# Shaping a minibinder against ribosomal protein uL13

A glycine near the start of a helix is the most distinctive residue of this site on large ribosomal subunit protein uL13, from the Parcubacteria group. With no side chain, it lets a partner come right up to the target's backbone. Our partner is a 72-residue minibinder with three helices. All structures here are computed models, and the binding outcomes are predictions drawn from them, with nothing measured.

Target sequence: MKHTIDAKGKVPGRIATQVAVLLMGKNRTDFSRNAIPEVEVEVINVKDLSLDANKLRDKKYARHSLYPGGLTLESMSHVVATKGPKEVLRRAVYGMLPKNKLRPRMMKNLKIHE

Starting binder: DDWEFFDDFDDFEDFERDLQEIMAEILAEVRAEAAENGGEFLEEEIDFYYYIFRQIRQNFLEYEEERRRREQ

Modelled complex:
């Protein structure tokens, strides 16, 4: 029950969409709505993920904190520099999964290798 | 959380085209596996993937609506 996806030369949004569909699909087959199975989606060669240079400089990820006025902007280049390209992919997948109690558990079935 | 994960797509039509390609690839794998294992529960599994694709599509539409609100 392991799917391996090669990220070399691929854009994050397309890879993330494919990963999200797989995480959701394998979750249903094994769980009957009770538990997440031991399903792995593995992404390899993430260090070679295709990141647009203009987006690295200009793209911002908005984060809302719990504090008033807590909107924080992180550049894509800052995320890559501090956390690696894997975090760009991880965030893309996380946002595509259903916003329910199983989302954090589905993310545990995702393994990202640089 | 506004993790701009849909920002690699120009618009809904660009996203839908990519989503349909992904759907075709996955359903082909599902059918191939079912052929090896006798096809039990194939229709139910296919129906579930269609449900998933509808959920992903809805998430994109919510992203577009949120983006429009921020640009106002």
């Amino acid at each position: 029950m392991k799917h391996t996806i090669d990220a070399k030369g691929k854009v994050p949004g397309r890879i993330a969409t494919q990963v999200a569909v797989l995480l959701m699909g394998k979750n249903r087959t094994d769980f009957s709505r009770n538990a997440i199975p031991e399903v792995e989606v593995e992404v390899i060669n993430v260090k070679d993920l295709s990141l647009d240079a203009n987006k690295l400089r200009d793209k911002k990820y908005a984060r809302h904190s719990l504090y008033p006025g807590g909107l924080t902007l992180e550049s894509m280049s800052h995320v890559v520099a501090t956390k690696g390209p894997k975090e760009v992919l991880r965030r893309a997948v996380y946002g595509m999964l259903p916003k329910n109690k199983l989302r954090p558990r589905m993310m545990k079935n995702l393994k990202i290798h640089e | 959380d506004d993790w701009e994960f849909f920002d690699d797509f120009d618009d809904f039509e660009d996203f839908e085209r990519d989503l349909q390609e992904i759907m075709a690839e996955i359903l082909a794998e599902v059918r191939a596996e079912a052929a090896e294992n006798g096809g039990e529960f194939l229709e139910e599994e296919i129906d579930f993937y269609y449900y998933i694709f509808r959920q992903i599509r809805q998430n994109f539409l919510e992203y577009e609506e949120e983006r429009r609100r921020r640009e106002q």

The binder's acidic first helix sits over that glycine, G13, and reaches target K55, K59 and M96. Its second helix follows target R14, T17, Q18 and V21, and its third covers target M24, G25 and R28. Each variant is made from the running best, initially the starting binder, and compared with it.

## The first helix and the lysine edge

D7->M with R70->E is predicted to be damaging. Binder D7 forms a salt bridge with target K59, which neutral methionine cannot replace, while binder R70 has no lasting contact. The variant cannot be placed reliably on the target, so the lost charge is only a plausible cause.

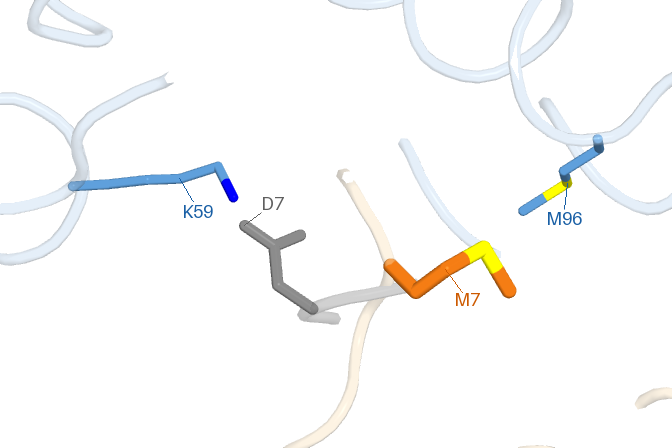
D7->M laid onto the earlier pose near target K59 and M96, with the old side chain gray, the new one orange and target residues blue. Only one of the repeated predictions is pictured each time, with dashes for its possible hydrogen bonds; some don't hold up in repeat predictions, and the text doesn't count them.

Combining D1->V, D7->Y, E21->W and E45->Q is also predicted to be damaging. Of these binder acids, only D7 has a firm partner. No dependable pose emerges, and removing so much negative charge may weaken attraction to this basic site.

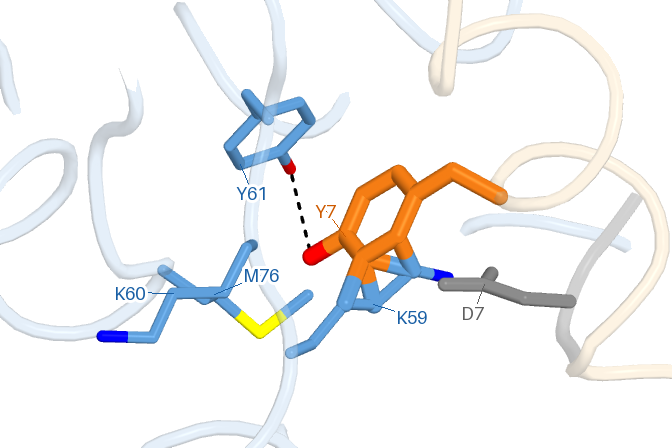
D7->Y with target K59, K60, Y61 and M76.

The prediction for D7->E, F9->L, Q55->I and E62->Q is damaging too. Binder Q55 and E62 make no persistent contact, so suspicion falls on the bridge from D7 and on F9, a loop residue resting against target G13. The new geometry is uncertain.

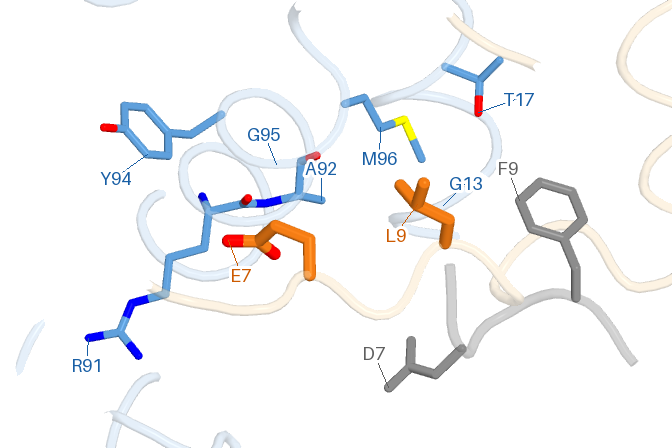
D7->E and F9->L laid onto the earlier pose, with target G13, T17, A92 and M96.

W3->F with D7->E is likewise predicted to be damaging. Binder W3 has no regular partner, and the variant finds no convincing placement. Glutamate keeps the charge but adds a methylene, which suggests that reach matters as well as charge opposite target K59.

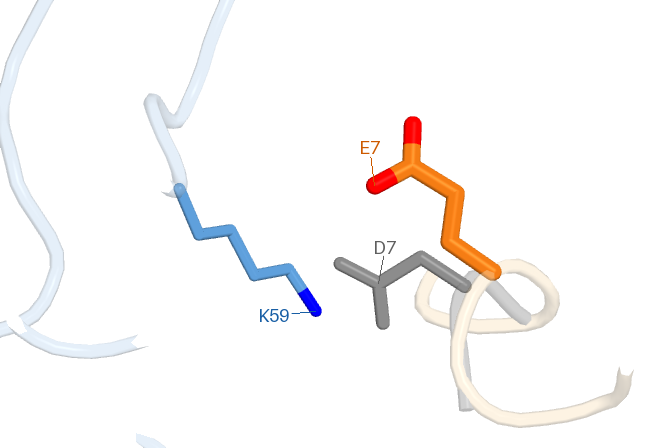
D7->E with target K59.

D2->N and R67->M are predicted to be tolerated, with little change, and are not carried forward. Binder residue 2 goes from grazing target A62 to lying against G95, residue 67 stays free, and binder E33 picks up target M1. These peripheral contacts apparently add little.

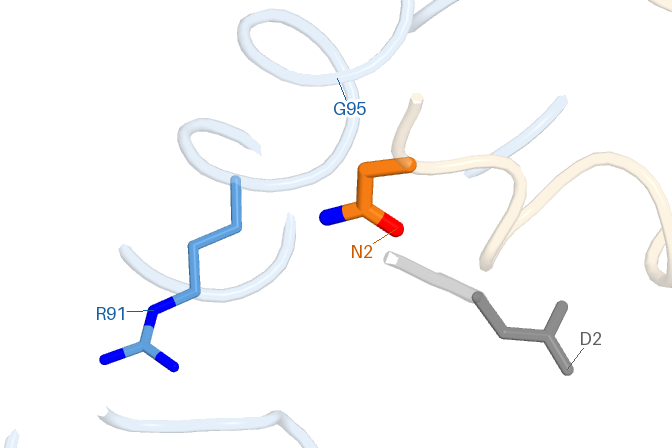
D2->N near target R91 and G95, with the old binder laid onto the new pose.

## The central helix face and its flanks

L19->F with E25->R is predicted to be damaging. Both sit in the binder's second helix, where L19 only brushes target T17 and E25 brushes Q18. Extra bulk or a positive charge may be unwelcome there, but without a trustworthy pose the contacts do not settle it.

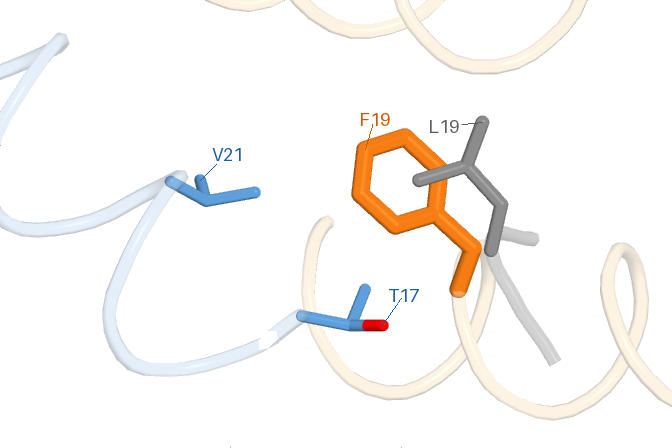
L19->F with target T17 and V21.

For D2->E with E4->K, the predicted effect is damaging. Binder E4 lies against target Y61 and makes a backbone hydrogen bond to K59, whereas binder D2 is marginal. The variant's placement is unresolved, though a lysine facing target K59 could well be repelled.

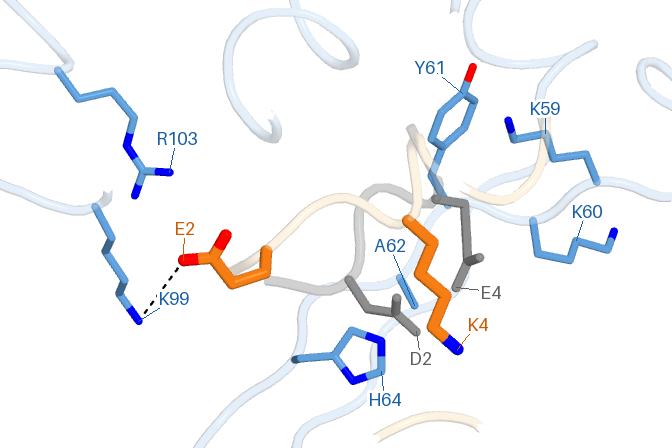
E4->K and D2->E with target K59, K60, Y61 and A62.

D18->L with F48->Y is predicted to be tolerated, leaving the running best unchanged. Binder L18 gives up a salt bridge to target R14 but rests against R14 and T17. Binder Y48 keeps target G25 and R28, adding F31 and a hydrogen bond to the M24 backbone. Elsewhere, binder F15 and I22 gain packing while E4 loses target Y61, so gains and losses may cancel.

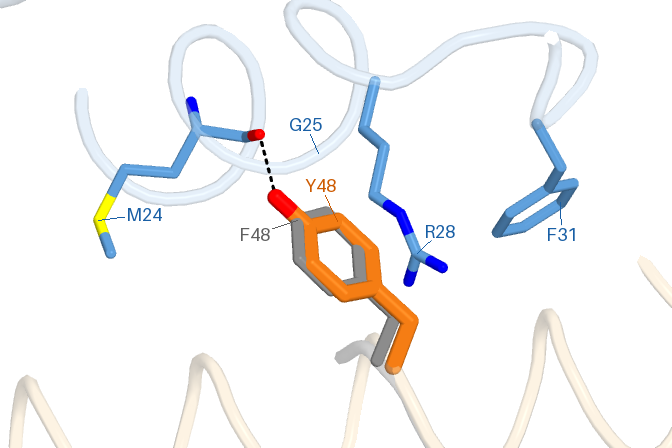
F48->Y with target M24, G25, R28 and F31.

## Around the glycine and the methionines

D2->N with W3->Y is predicted to be tolerated, essentially neutral, and is not kept. Binder Y3 reaches target Y61 and R91 where tryptophan had no stable contact, and binder N2 skims target K59 through A62. Again, more contact at the binder's amino terminus brings no evident benefit.

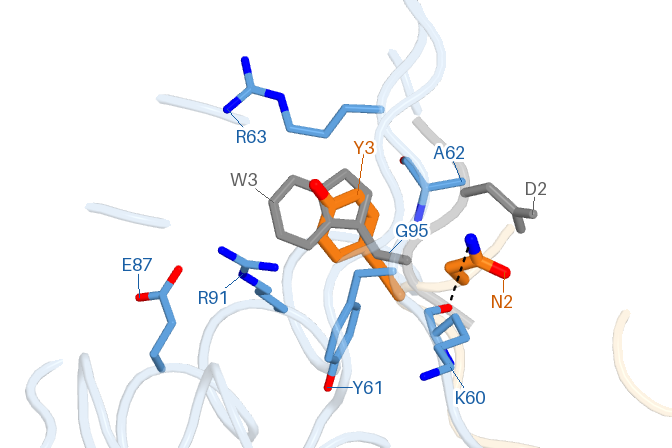
W3->Y and D2->N with target Y61, A62, R91 and G95.

On their own, D7->E and F9->L are predicted to be damaging. They alter the binder's contacts with target K59 and G13, and leave no reliable pose. The earlier substitutions at binder positions 55 and 62 are therefore unnecessary for the harm, although this pair remains unseparated.

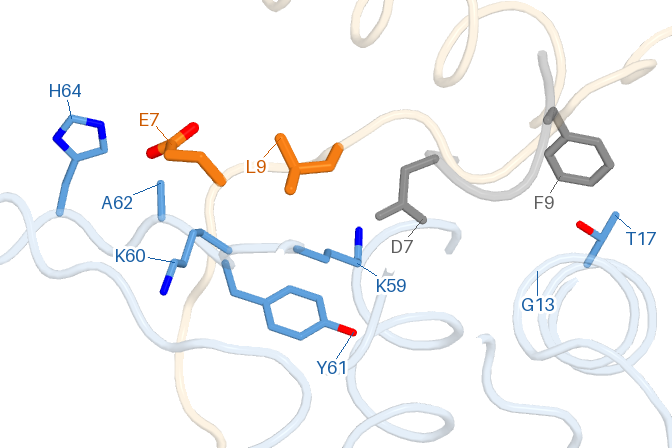
D7->E and F9->L laid onto the earlier pose, with target G13, T17, K59 and Y61.

F9->H with E44->W is predicted to be severely damaging. A more polar ring replaces the one on target G13, and the binder's third helix loses the acid paired with target R28. Disturbing both ends of the interface may explain why no clear binding mode remains.

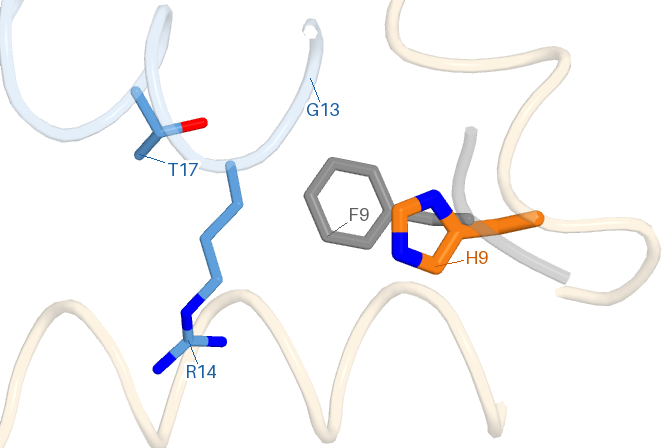
F9->H with target G13, R14 and T17.

Together, D2->L, F5->I, L19->E and E29->W are predicted to be strongly damaging. Binder F5 lies on target A92, G95 and M96, while the other three hardly meet the target. Branched isoleucine may suit the first helix poorly, or glutamate at 19 may upset the binder's own packing; the model is too uncertain to tell.

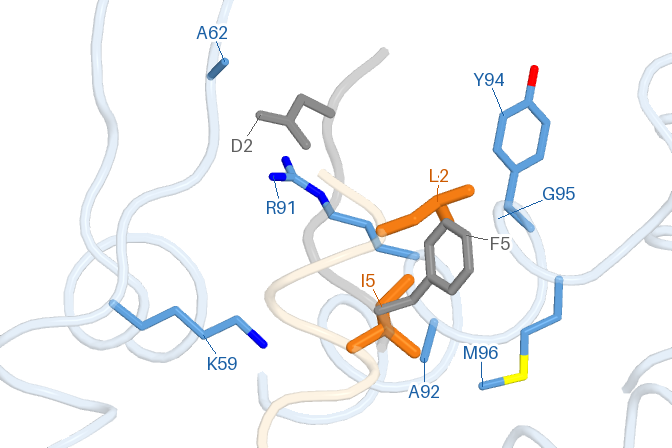
F5->I and D2->L with target A62, A92, G95 and M96.

F5->A with I22->L is predicted to be strongly advantageous, and becomes the running best. Binder A5 keeps target M96 and exchanges A92 and G95 for G13. Binder L22 keeps target Q18 and trades T17 for V21. Binder E4 also gains a salt bridge to target K59, and binder F15 meets target T17. The small, helix-favoring alanine may let the first helix seat better, but the leucine could share the credit.

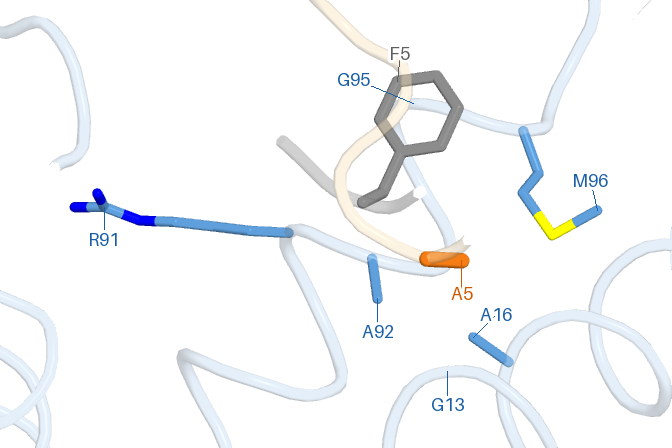
F5->A with target G13, A92, G95 and M96.

Adding D18->L and I56->L is predicted to be advantageous, and both are carried forward. Binder residue 18 swaps its salt bridge with target R14 for packing against R14 and T17, whose aliphatic portions suit a hydrophobic neighbor. Binder L56 keeps target M24 but leaves M96; binder L22 gains target T17, and binder I52 loses target V21. D18->L was earlier part of a neutral variant, so the benefit may depend on L56 or on the new background.

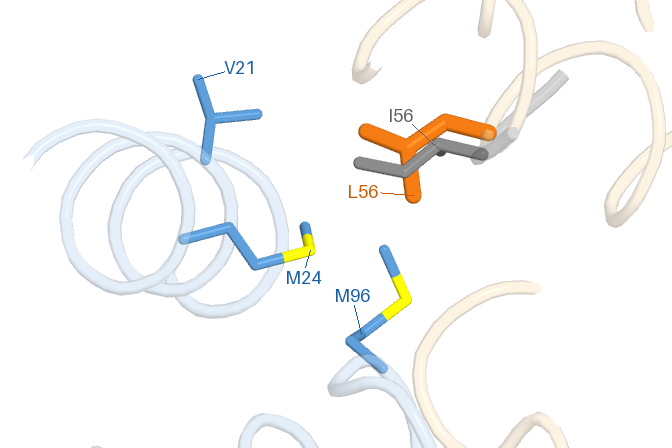
I56->L with target V21, M24 and M96.

## The K26 to F31 loop and the interface rims

L18->F, I26->V, E33->R and E45->Y are together predicted to be advantageous, giving a new running best. By now binder E45 pairs with target K26 and touches T29. Tyrosine instead lies along target K26, N27, R28 and F31, and hydrogen bonds to the backbone of R28 and T29. A broad ring with a polar tip seems well matched to this loop, though no variant isolates it.

Meanwhile binder F18 retains target R14 and T17, binder V26 stays marginal, and binder R33 settles against target M1. Binder D8 gains a backbone hydrogen bond to target R14, while some packing on target G13 and T17 is lost.

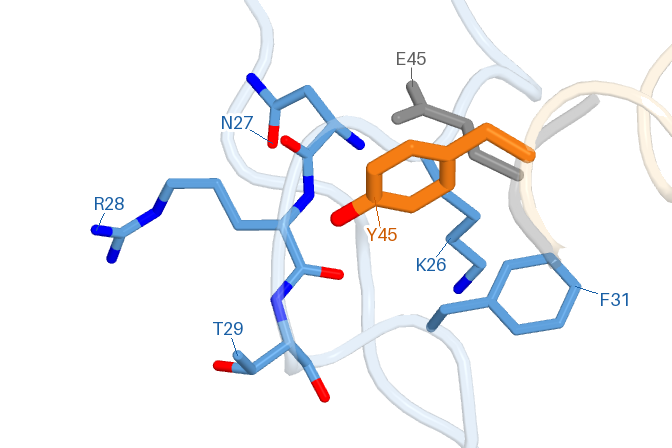
E45->Y with target K26, N27, R28, T29 and F31.

D1->T with E40->L is predicted to be tolerated, making no appreciable difference, and the running best stands. Neither new residue, each in a binder loop, holds on to the target. Binder residue 1 loses a glancing touch on target K99, which binder D2 now contacts.

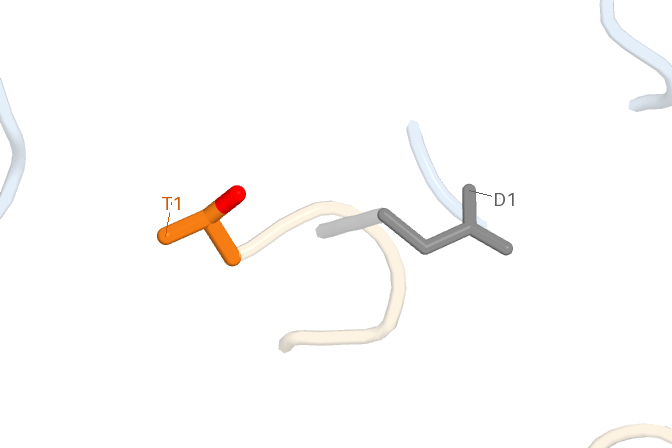
D1->T with the old binder laid onto the new pose and no target residue close enough to draw.

The set E4->A, F6->M, E44->N and Y49->F is predicted to be damaging. Binder A4 keeps the backbone hydrogen bond to target K59 but no longer packs against K59 or Y61, and binder N44 loses target F31. Binder M6 still meets target M96, and binder F49 still covers target V21 and G25. The two lost glutamates look the likelier cause, despite some new packing elsewhere.

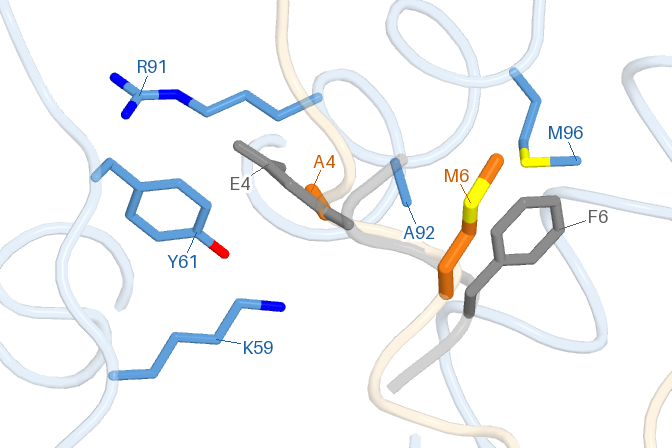
E4->A and F6->M with target K59, Y61, A92 and M96.

With A5->F, F18->E, M23->F and Y45->E, the predicted effect is severely damaging. Binder E45 retains only a faint contact with target T29, and binder E18 trades packing on target R14 and T17 for a hydrogen bond to Q18. The restored binder F5 lodges among target P12, K59, Y61, V88 and A92, possibly displacing binder E4, which loses Y61. Binder residue 23 stays out of the interface. The loss probably reflects several disrupted patches at once.

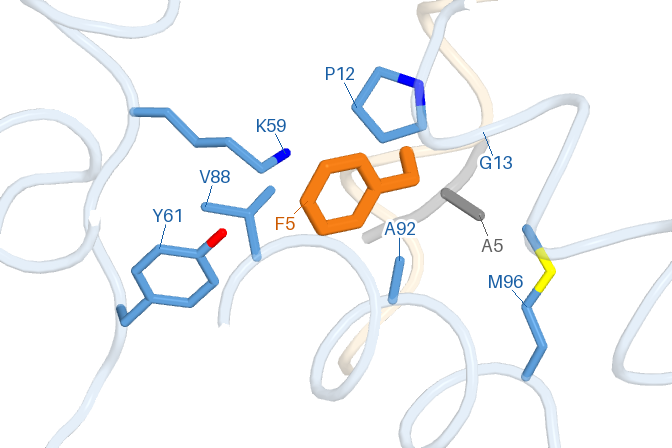
A5->F with target P12, K59, Y61, V88 and A92.

## The assembled interface

The overall best carries F5->A, D18->F, I22->L, I26->V, E33->R, E45->Y and I56->L. It is predicted to bind far better than the start, and its interface is modeled with confidence.

Final binder: DDWEAFDDFDDFEDFERFLQELMAEVLAEVRARAAENGGEFLEEYIDFYYYIFRQLRQNFLEYEEERRRREQ

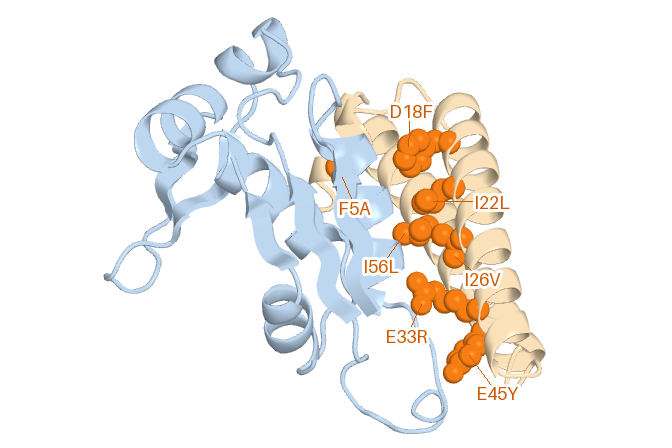
The whole final complex, with the target pale blue, the binder pale orange and side chains that differ from the start as orange spheres.

The predictions favor an acidic first helix against target K55, K59 and G13, with glutamate at binder position 4 and aspartates at 7 and 8. Beside them, they favor a small residue at 5 and retain phenylalanines at 6 and 9. In the middle they prefer hydrophobic side chains: binder F18 on target R14 and T17, and binder L22, Y49, I52 and F53 around target V21 and M24. At the target's K26 to F31 loop, they favor tyrosine at binder position 45, flanked by E44 and F48.

They argue against replacing binder D7, even with glutamate, removing the acids at 4 or 44, exchanging F9, or restoring bulk at 5 and acids at 18 and 45. Because every variant combines substitutions, each of these single-position preferences remains an inference.